Designing a minibinder against a LAGLIDADG homing endonuclease domain

A surface that mixes exposed hydrophobic side chains with lysines and arginines poses a double problem: a binder must cover the nonpolar area without stranding charged or hydrogen-bonding groups. The chosen site on this homing endonuclease LAGLIDADG domain-containing protein from Pricia sp. is such a surface, formed by helices and an adjoining loop. All structures and effects described here come from computation, not from experiment.

Target sequence: MEFITRCVKYGDMKKSDLNWLSGFLEGEGSFLKPSPSAPNTPKIVAITTDEDIIQRVALLLGVGYGEVGVARRKQNPHWKKSYGARKRGRGAVYLMKILYPLMGVRRKQQIKAAINAYDPNKSGIKINEVQVRDIRKRCGNGENQSVLANEYGLHRTTICKINRGHRWRGVV

Starting minibinder, 71 residues: SKEEEYKYRLLILGLFVNSPEGIEKARKRLKEKGVEDPEKVIEEAKEINKEYGEIFGNTDPEDFDLFPPPF

A model of the two together, with the target as the first chain:
């Protein structure tokens, strides 16, 4: 309950950072439609062997990063470590819209496909402060987050974000 | 160029001018930034949004607070 996970706010991201990010994602990024295992969850994905580069990407995306491809490297121990960062969901859709005018034709097509496969009504659920406090109280009492999601008509990840203080941070 | 930068700013603003809440956030931001005629800028952004509306769809006004249009 005590764990507060913040999105890194990039509300005043410099144009130079945006230009850098768009250039990097043109070459090394992916813009993905929702998959069956994560419905209604489009993604921006970057993978590189350069840890300093993925750190910058992760910061600009407002996410964490980590090692990927561990099993393949066990079979090829001389290969470099790879790192990945993934931004998901509504925030990824908004960043895709921001990036779209800056991307080439192929990446524009990927962005359009991802946005068209996304239903904003399923992720843009409005609740009030009383409901936020109730959700946090019931999560603190150990109630199942999927049950709470069904009762409120919210996605389970929205319940998780509310409980962690990632959303509605100003509600005490 | 300045024209390209301004057009980009209008494109991002245009993501929000398809709802009353988005328009009010846009107006407030433009006033805060000292824009001379916020209503003119909003109307320009609505025109650009017509070109992108089928691609972008509705944008949640809460996203305005995460990444405000760069005016």
């Amino acid at each position: 309950m005590e764990f507060i996970t913040r999105c890194v706010k990039y509300g005043d991201m410099k144009k130079s950072d945006l230009n850098w990010l768009s250039g990097f994602l043109e070459g090394e990024g992916s813009f993905l439609k929702p998959s069956p295992s994560a419905p209604n969850t489009p993604k921006i994905v970057a993978i590189t062997t350069d840890e300093d580069i993925i750190q910058r990407v992760a910061l600009l995306l407002g996410v964490g990063y980590g090692e990927v491809g561990v099993a393949r490297r066990k079979q090829n121990p001389h290969w470099k470590k790879s790192y990945g960062a993934r931004k998901r969901g509504r925030g990824a859709v908004y960043l895709m819209k921001i990036l779209y005018p800056l991307m080439g034709v192929r990446r524009k097509q990927q962005i359009k496909a991802a946005i068209n496969a996304y239903d904003p009504n399923k992720s843009g659920i409005k609740i009030n402060e009383v409901q936020v406090r109730d959700i946090r109280k019931r999560c603190g009492n150990g109630e199942n987050q999927s049950v709470l999601a069904n009762e409120y008509g919210l996605h389970r990840t929205t319940i998780c974000k509310i409980n962690r203080g990632h959303r509605w941070r100003g509600v005490v | 160029s300045k024209e390209e930068e301004y057009k980009y700013r209008l494109l991002i603003l245009g993501l929000f001018v398809n709802s009353p809440e988005g328009i009010e956030k846009a107006r407030k931001r433009l006033k805060e930034k000292g824009v001379e005629d916020p209503e003119k800028v909003i109307e320009e952004a609505k025109e650009i949004n017509k070109e992108y509306g089928e691609i972008f769809g509705n944008t949640d006004p809460e996203d305005f607070d995460l990444f405000p249009p760069p005016f």

Initially, the binder's first helix lies across target Y94, K97, I98 and P101, while its later loops and short fourth helix reach target Y100, K112, R90 and G11. Edits always refer to the binder. Each candidate is built from, and compared with, the working design, meaning the best so far.

1. I55L alters a loop residue that rests on target Y100 and K112. The candidate ranks lower. Leucine keeps Y100 but loses K112, and although binder Y52 gains contacts, the shifted branch point probably fits this spot less well.

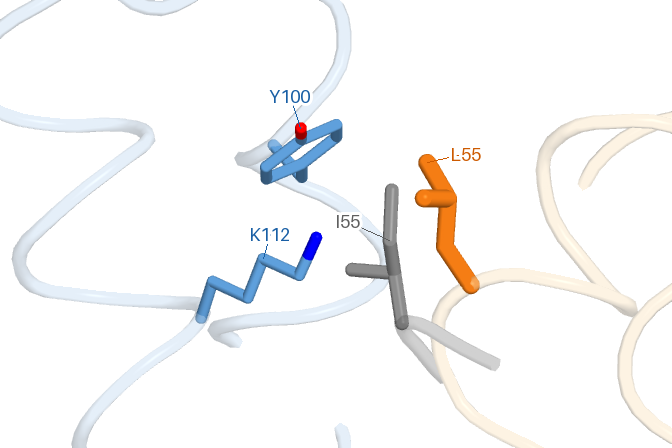
I55L beside target Y100 and K112, with the old side chain gray, the new one orange and target residues blue. Each close-up shows one of several predicted models, with close polar atoms joined by dashes; a bond that most other predictions lack is treated as absent in the text.

2. F56W enlarges a loop ring that lies against target K97 and Y100. This is predicted to be deleterious. Tryptophan adds target P101, but binder T59 loses target Y94, suggesting that the extra bulk disturbs the loop.

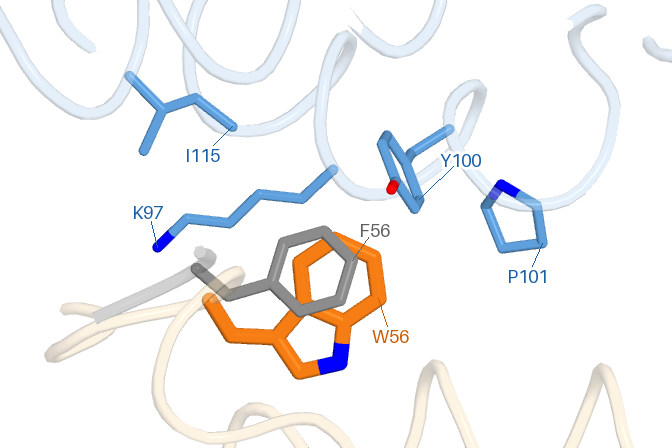
F56W with target K97, Y100, P101 and I115.

3. L11Y replaces a first-helix leucine that touches target P101. The result is a better predicted binder, and it becomes the working design. Tyrosine retains P101, lies along target K97 and hydrogen-bonds to its backbone. Combining a ring with a polar tip apparently outweighs the contact lost between binder I55 and target Y100.

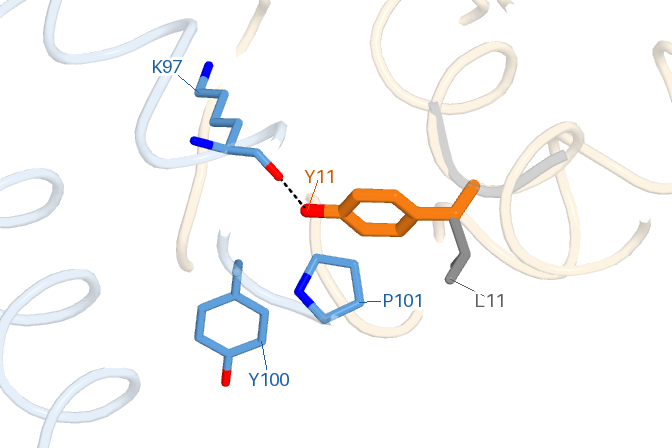
L11Y with target K97, Y100 and P101.

4. N58Q, D63V and L66F come together. N58 grazes target K97; D63, in the fourth helix, forms a salt bridge with target R90; L66 contacts target Y94 and pairs with the backbone of target G11. The combination ranks lower. Valine touches R90 without balancing its charge, and phenylalanine loses the backbone bond. Either loss could be responsible.

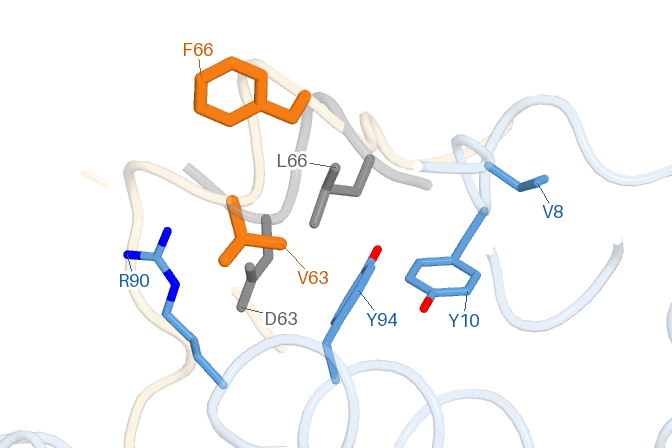
L66F and D63V with target V8, Y10, R90 and Y94.

5. The next candidate combines I55D, N58Q and F67Y. I55 touches target K112, N58 skims target K97, and loop residue F67 sits against target Y10, Y94 and I98. It is a poorer predicted binder. Aspartate finds no steady partner, while tyrosine trades target Y10 for M13. Lost packing at position 55 is a plausible cause, but no edit is isolated.

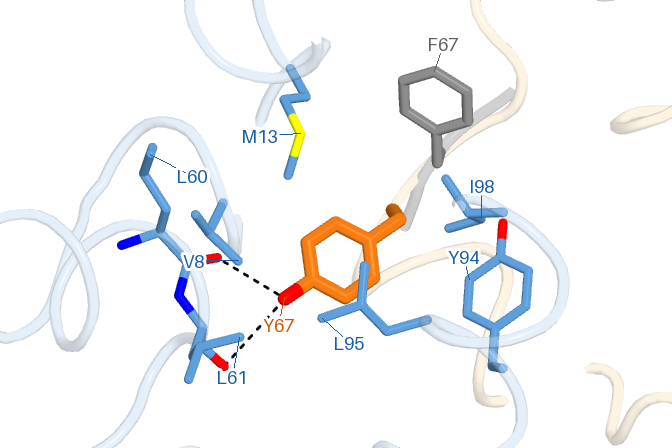
F67Y among target M13, Y94, L95 and I98.

6. K2S changes a residue with no steady target contact, and L66K changes the leucine beside target Y94 and G11. The pair is predicted to be neutral and is not kept. Lysine bonds to the backbone of target Y10 and G11, perhaps offsetting its like charge near target R90.

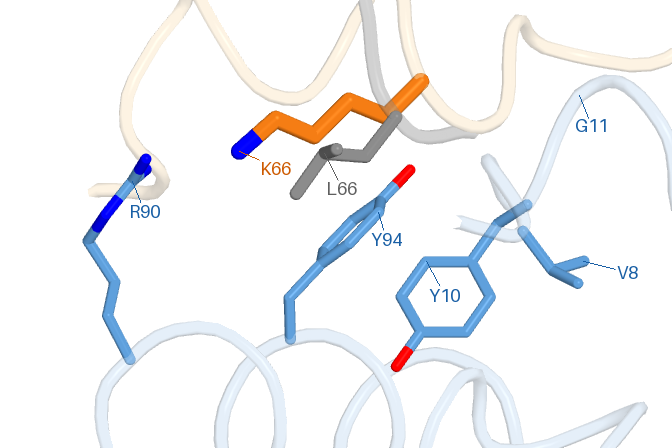
L66K with target Y10, G11, R90 and Y94.

7. I55W and P68F put aromatic rings in place of loop residues that touch target K112 and, faintly, G11. The candidate ranks higher, and both edits are carried forward. In a shifted pose, W55 covers target I115 and N116, while F68 meets target K14, K15 and L18. Broader coverage at both edges of the site probably helps, though the two contributions cannot be separated.

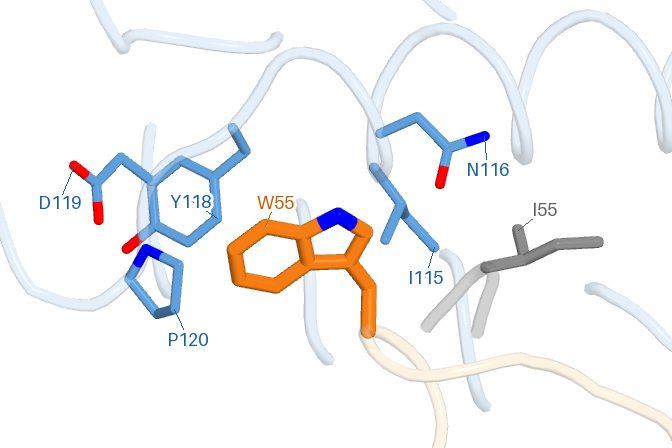
I55W with target I115, N116 and P120, the old binder laid onto the new pose.

8. F56Y adds a hydroxyl to the ring now nestled against target K97, Y100 and I115. The edit is predicted to be strongly deleterious. The pose shifts and the ring loses that packing, leaving a backbone hydrogen bond to K97. Taken with F56W, this suggests a snug space with little room for anything beyond phenylalanine.

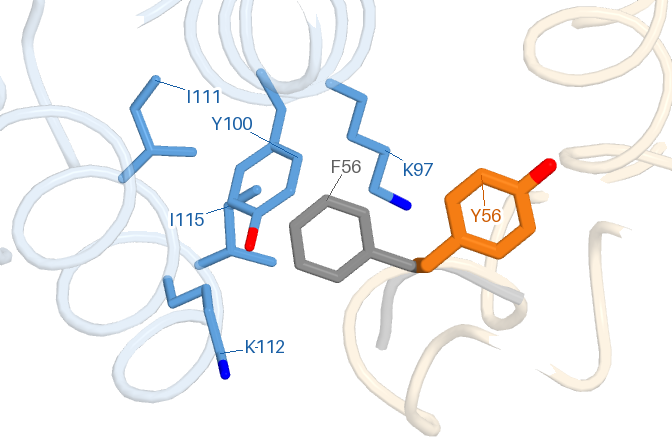
F56Y with target K97, Y100, K112 and I115.

9. D63Y replaces the aspartate that pairs with target R90 and contacts target Y94. A poorer predicted binder results. Tyrosine lies against target R90, G91 and Y94 but forms no salt bridge. As with the valine in candidate 4, nonpolar contact seems an inadequate substitute for the charge.

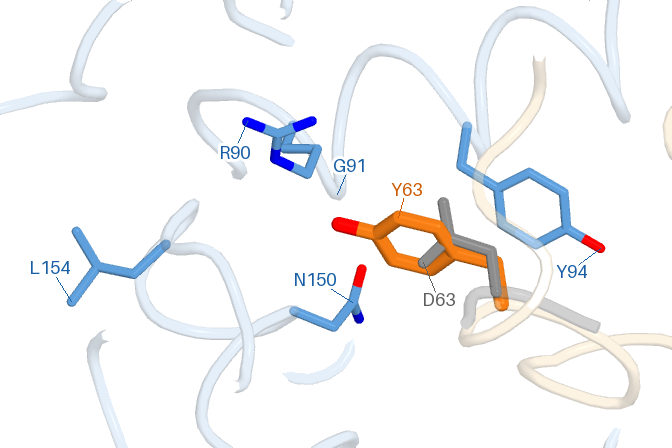
D63Y with target R90, G91 and Y94.

10. W55Y, F68D and P69K alter the rings covering target I115 and N116 on one side and target K14, K15 and L18 on the other, plus a proline near target G11. This candidate ranks far lower. The pose shifts, Y55 and D68 make only glancing contacts, and K69 touches target D12. Uncovering both edges at once is the likely cost.

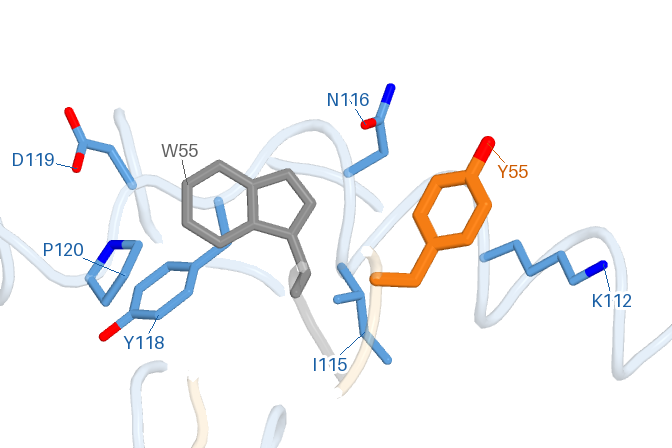
W55Y with target K112, I115 and N116.

11. N58P changes a loop asparagine that only brushes target K97. The candidate is a much poorer predicted binder. Proline has no steady contact, and the binder adopts a different pose. So small a lost contact hardly explains this; proline's restricted backbone may reshape the loop.

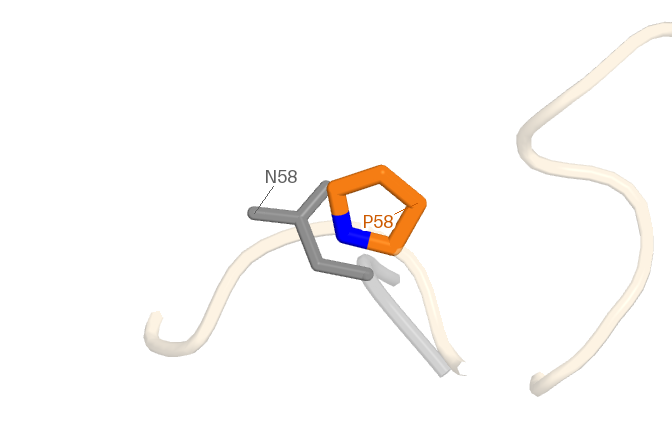
N58P, with the old binder laid onto the new pose and no target residue close enough to draw.

12. T59V and E62Q are tested together. Loop residue T59 rests on target Y94 and hydrogen-bonds to target K97, whereas E62, in the fourth helix, lightly touches target Y10, R90 and R156. The predicted effect is strongly deleterious. Valine keeps Y94 but cannot form the hydrogen bond, and glutamine has no steady contact. The missing hydroxyl is a reasonable suspect, though the lost charge may also matter.

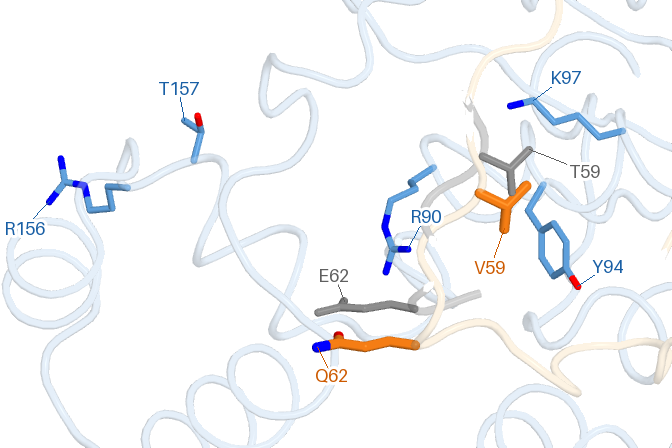
T59V and E62Q with target R90, Y94, K97 and R156.

13. L15H exchanges a first-helix leucine lying against target K97. It ranks far lower. No reliable pose emerges, so new contacts cannot be described. A polar imidazole may be a poor replacement for leucine along the lysine's hydrocarbon stem.

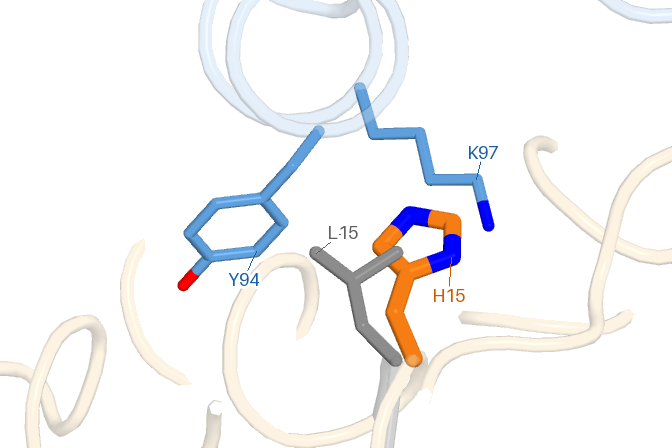
L15H laid onto the earlier design's pose, with target Y94 and K97.

14. Y11R replaces the tyrosine that spans target K97 and P101 and bonds to the K97 backbone. This gives a much poorer predicted binder. The pose shifts, arginine touches only target I98, and binder Y8 loses its hold on target P101 and L102. A positive charge near K97, together with the missing ring, plausibly dislodges the helix.

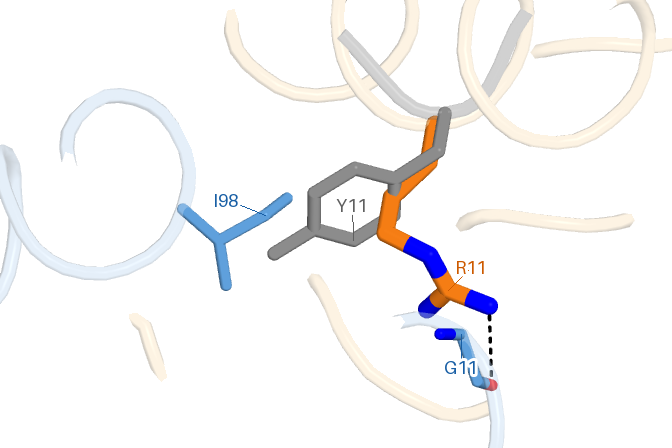
Y11R with target G11 and I98, the old binder laid onto the new pose.

15. F68I swaps the ring on target K14, K15 and L18 for a branched aliphatic side chain. The ranking is essentially unchanged, so the working design keeps F68. Isoleucine contacts target K15 and I98, suggesting that hydrophobic bulk matters more here than aromaticity.

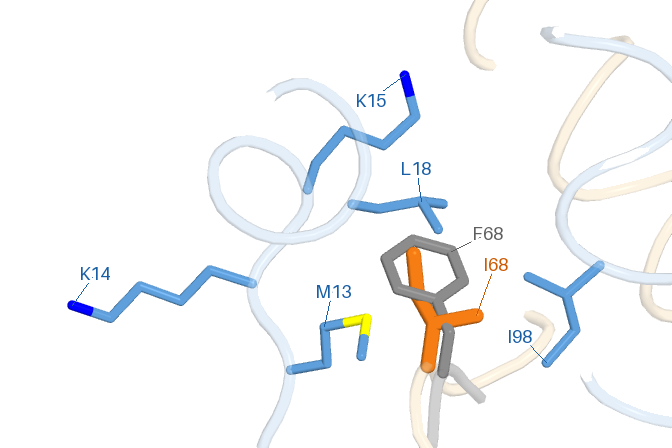
F68I with target K14, K15, L18 and I98.

16. Y8H, F56Y and F67P change three rings. Y8, in the first helix, contacts target K15, L18, P101 and L102; F56 touches target K97, Y100 and I115; F67 reaches target V8, M13, K87, Y94, L95 and I98. The set is predicted to be deleterious. Histidine hydrogen-bonds to K15 but loses L18, Y56 again loses its packing, and proline covers less surface. The contacts do not explain why the penalty is smaller than for F56Y alone.

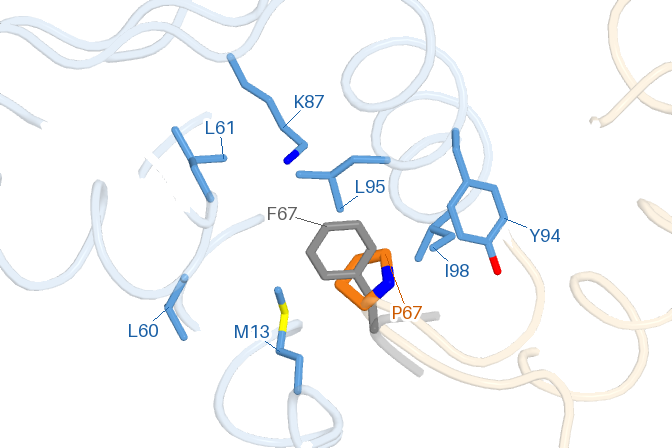
F67P with target M13, K87, Y94, L95 and I98.

17. Y8L and Y11L replace two first-helix tyrosines that flank target P101 and bond to the backbone of target I98 and K97, respectively. The candidate ranks far lower, with no dependable pose. Leucine at position 11 was already less favorable, and removing both rings probably leaves the helix poorly anchored.

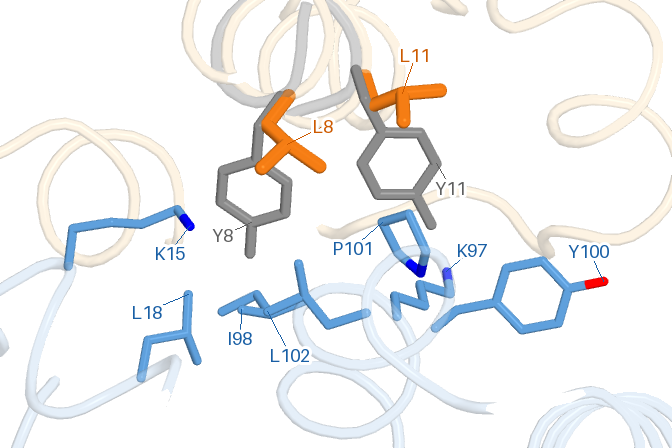
Y8L and Y11L laid onto the earlier design's pose, with target K97, I98, P101 and L102.

18. Y8F, E62S and L66S are combined. Y8 lies among target K15, L18, P101 and L102, E62 grazes target R90, and L66 touches target Y10, Y94 and N150. The combination is predicted to be beneficial and is retained. F8 gives up the hydrogen bond to target I98 but packs against that residue, S62 hydrogen-bonds to R90, and S66 pairs with the backbone of target G11. Any of these could supply the gain.

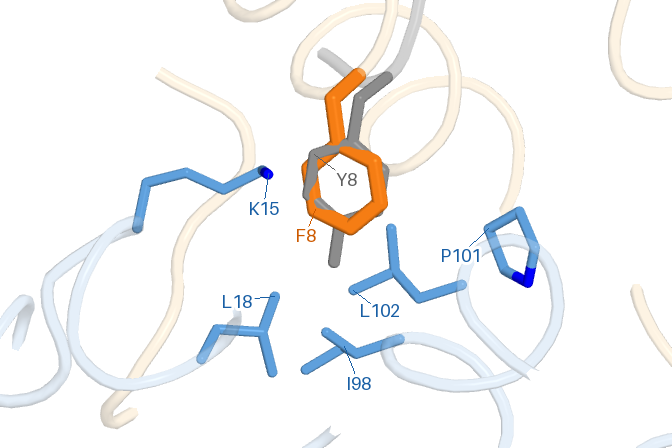
Y8F with target K15, L18, I98, P101 and L102.

Candidate 18 is the best design overall. It carries Y8F, L11Y, I55W, E62S, L66S and P68F, has a confidently modelled interface, and is a far better predicted binder than the starting design.

Final sequence: SKEEEYKFRLYILGLFVNSPEGIEKARKRLKEKGVEDPEKVIEEAKEINKEYGEWFGNTDPSDFDSFFPPF

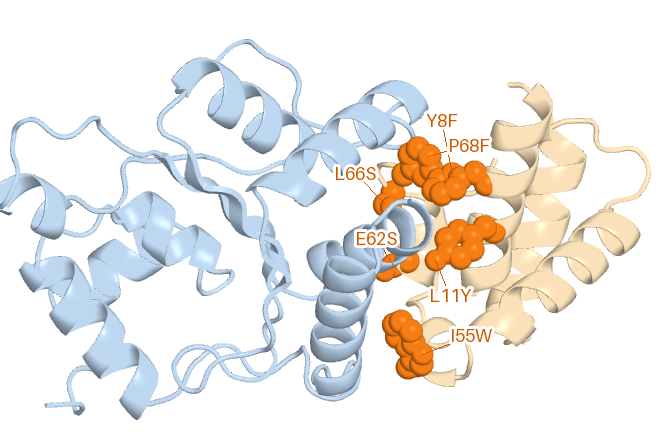
The final complex, with the target pale blue, the binder pale orange and side chains that differ from the start shown as orange spheres.

The predictions favor a binder that covers target Y94, K97, I98, Y100 and P101 with nonpolar side chains while supplying a few well-placed polar partners. On the binder's first helix, that means an aromatic ring at position 8, tyrosine at 11 and leucine at 15. In the loops, phenylalanine suits 56 and 67. The edges are best served by tryptophan at 55, toward target I115, and phenylalanine or isoleucine at 68, toward target K15, although these preferences rest partly on combined edits. Binder T59 and D63 provide partners for target K97 and R90, while serine is accommodated at 62 and 66.

The predictions disfavor enlarging F56, placing arginine at 11 or histidine at 15, introducing proline at 58, and trading the charge at 63 for bulk. Combinations that strip the hydroxyl from 59 or shrink the outer rings also fare poorly.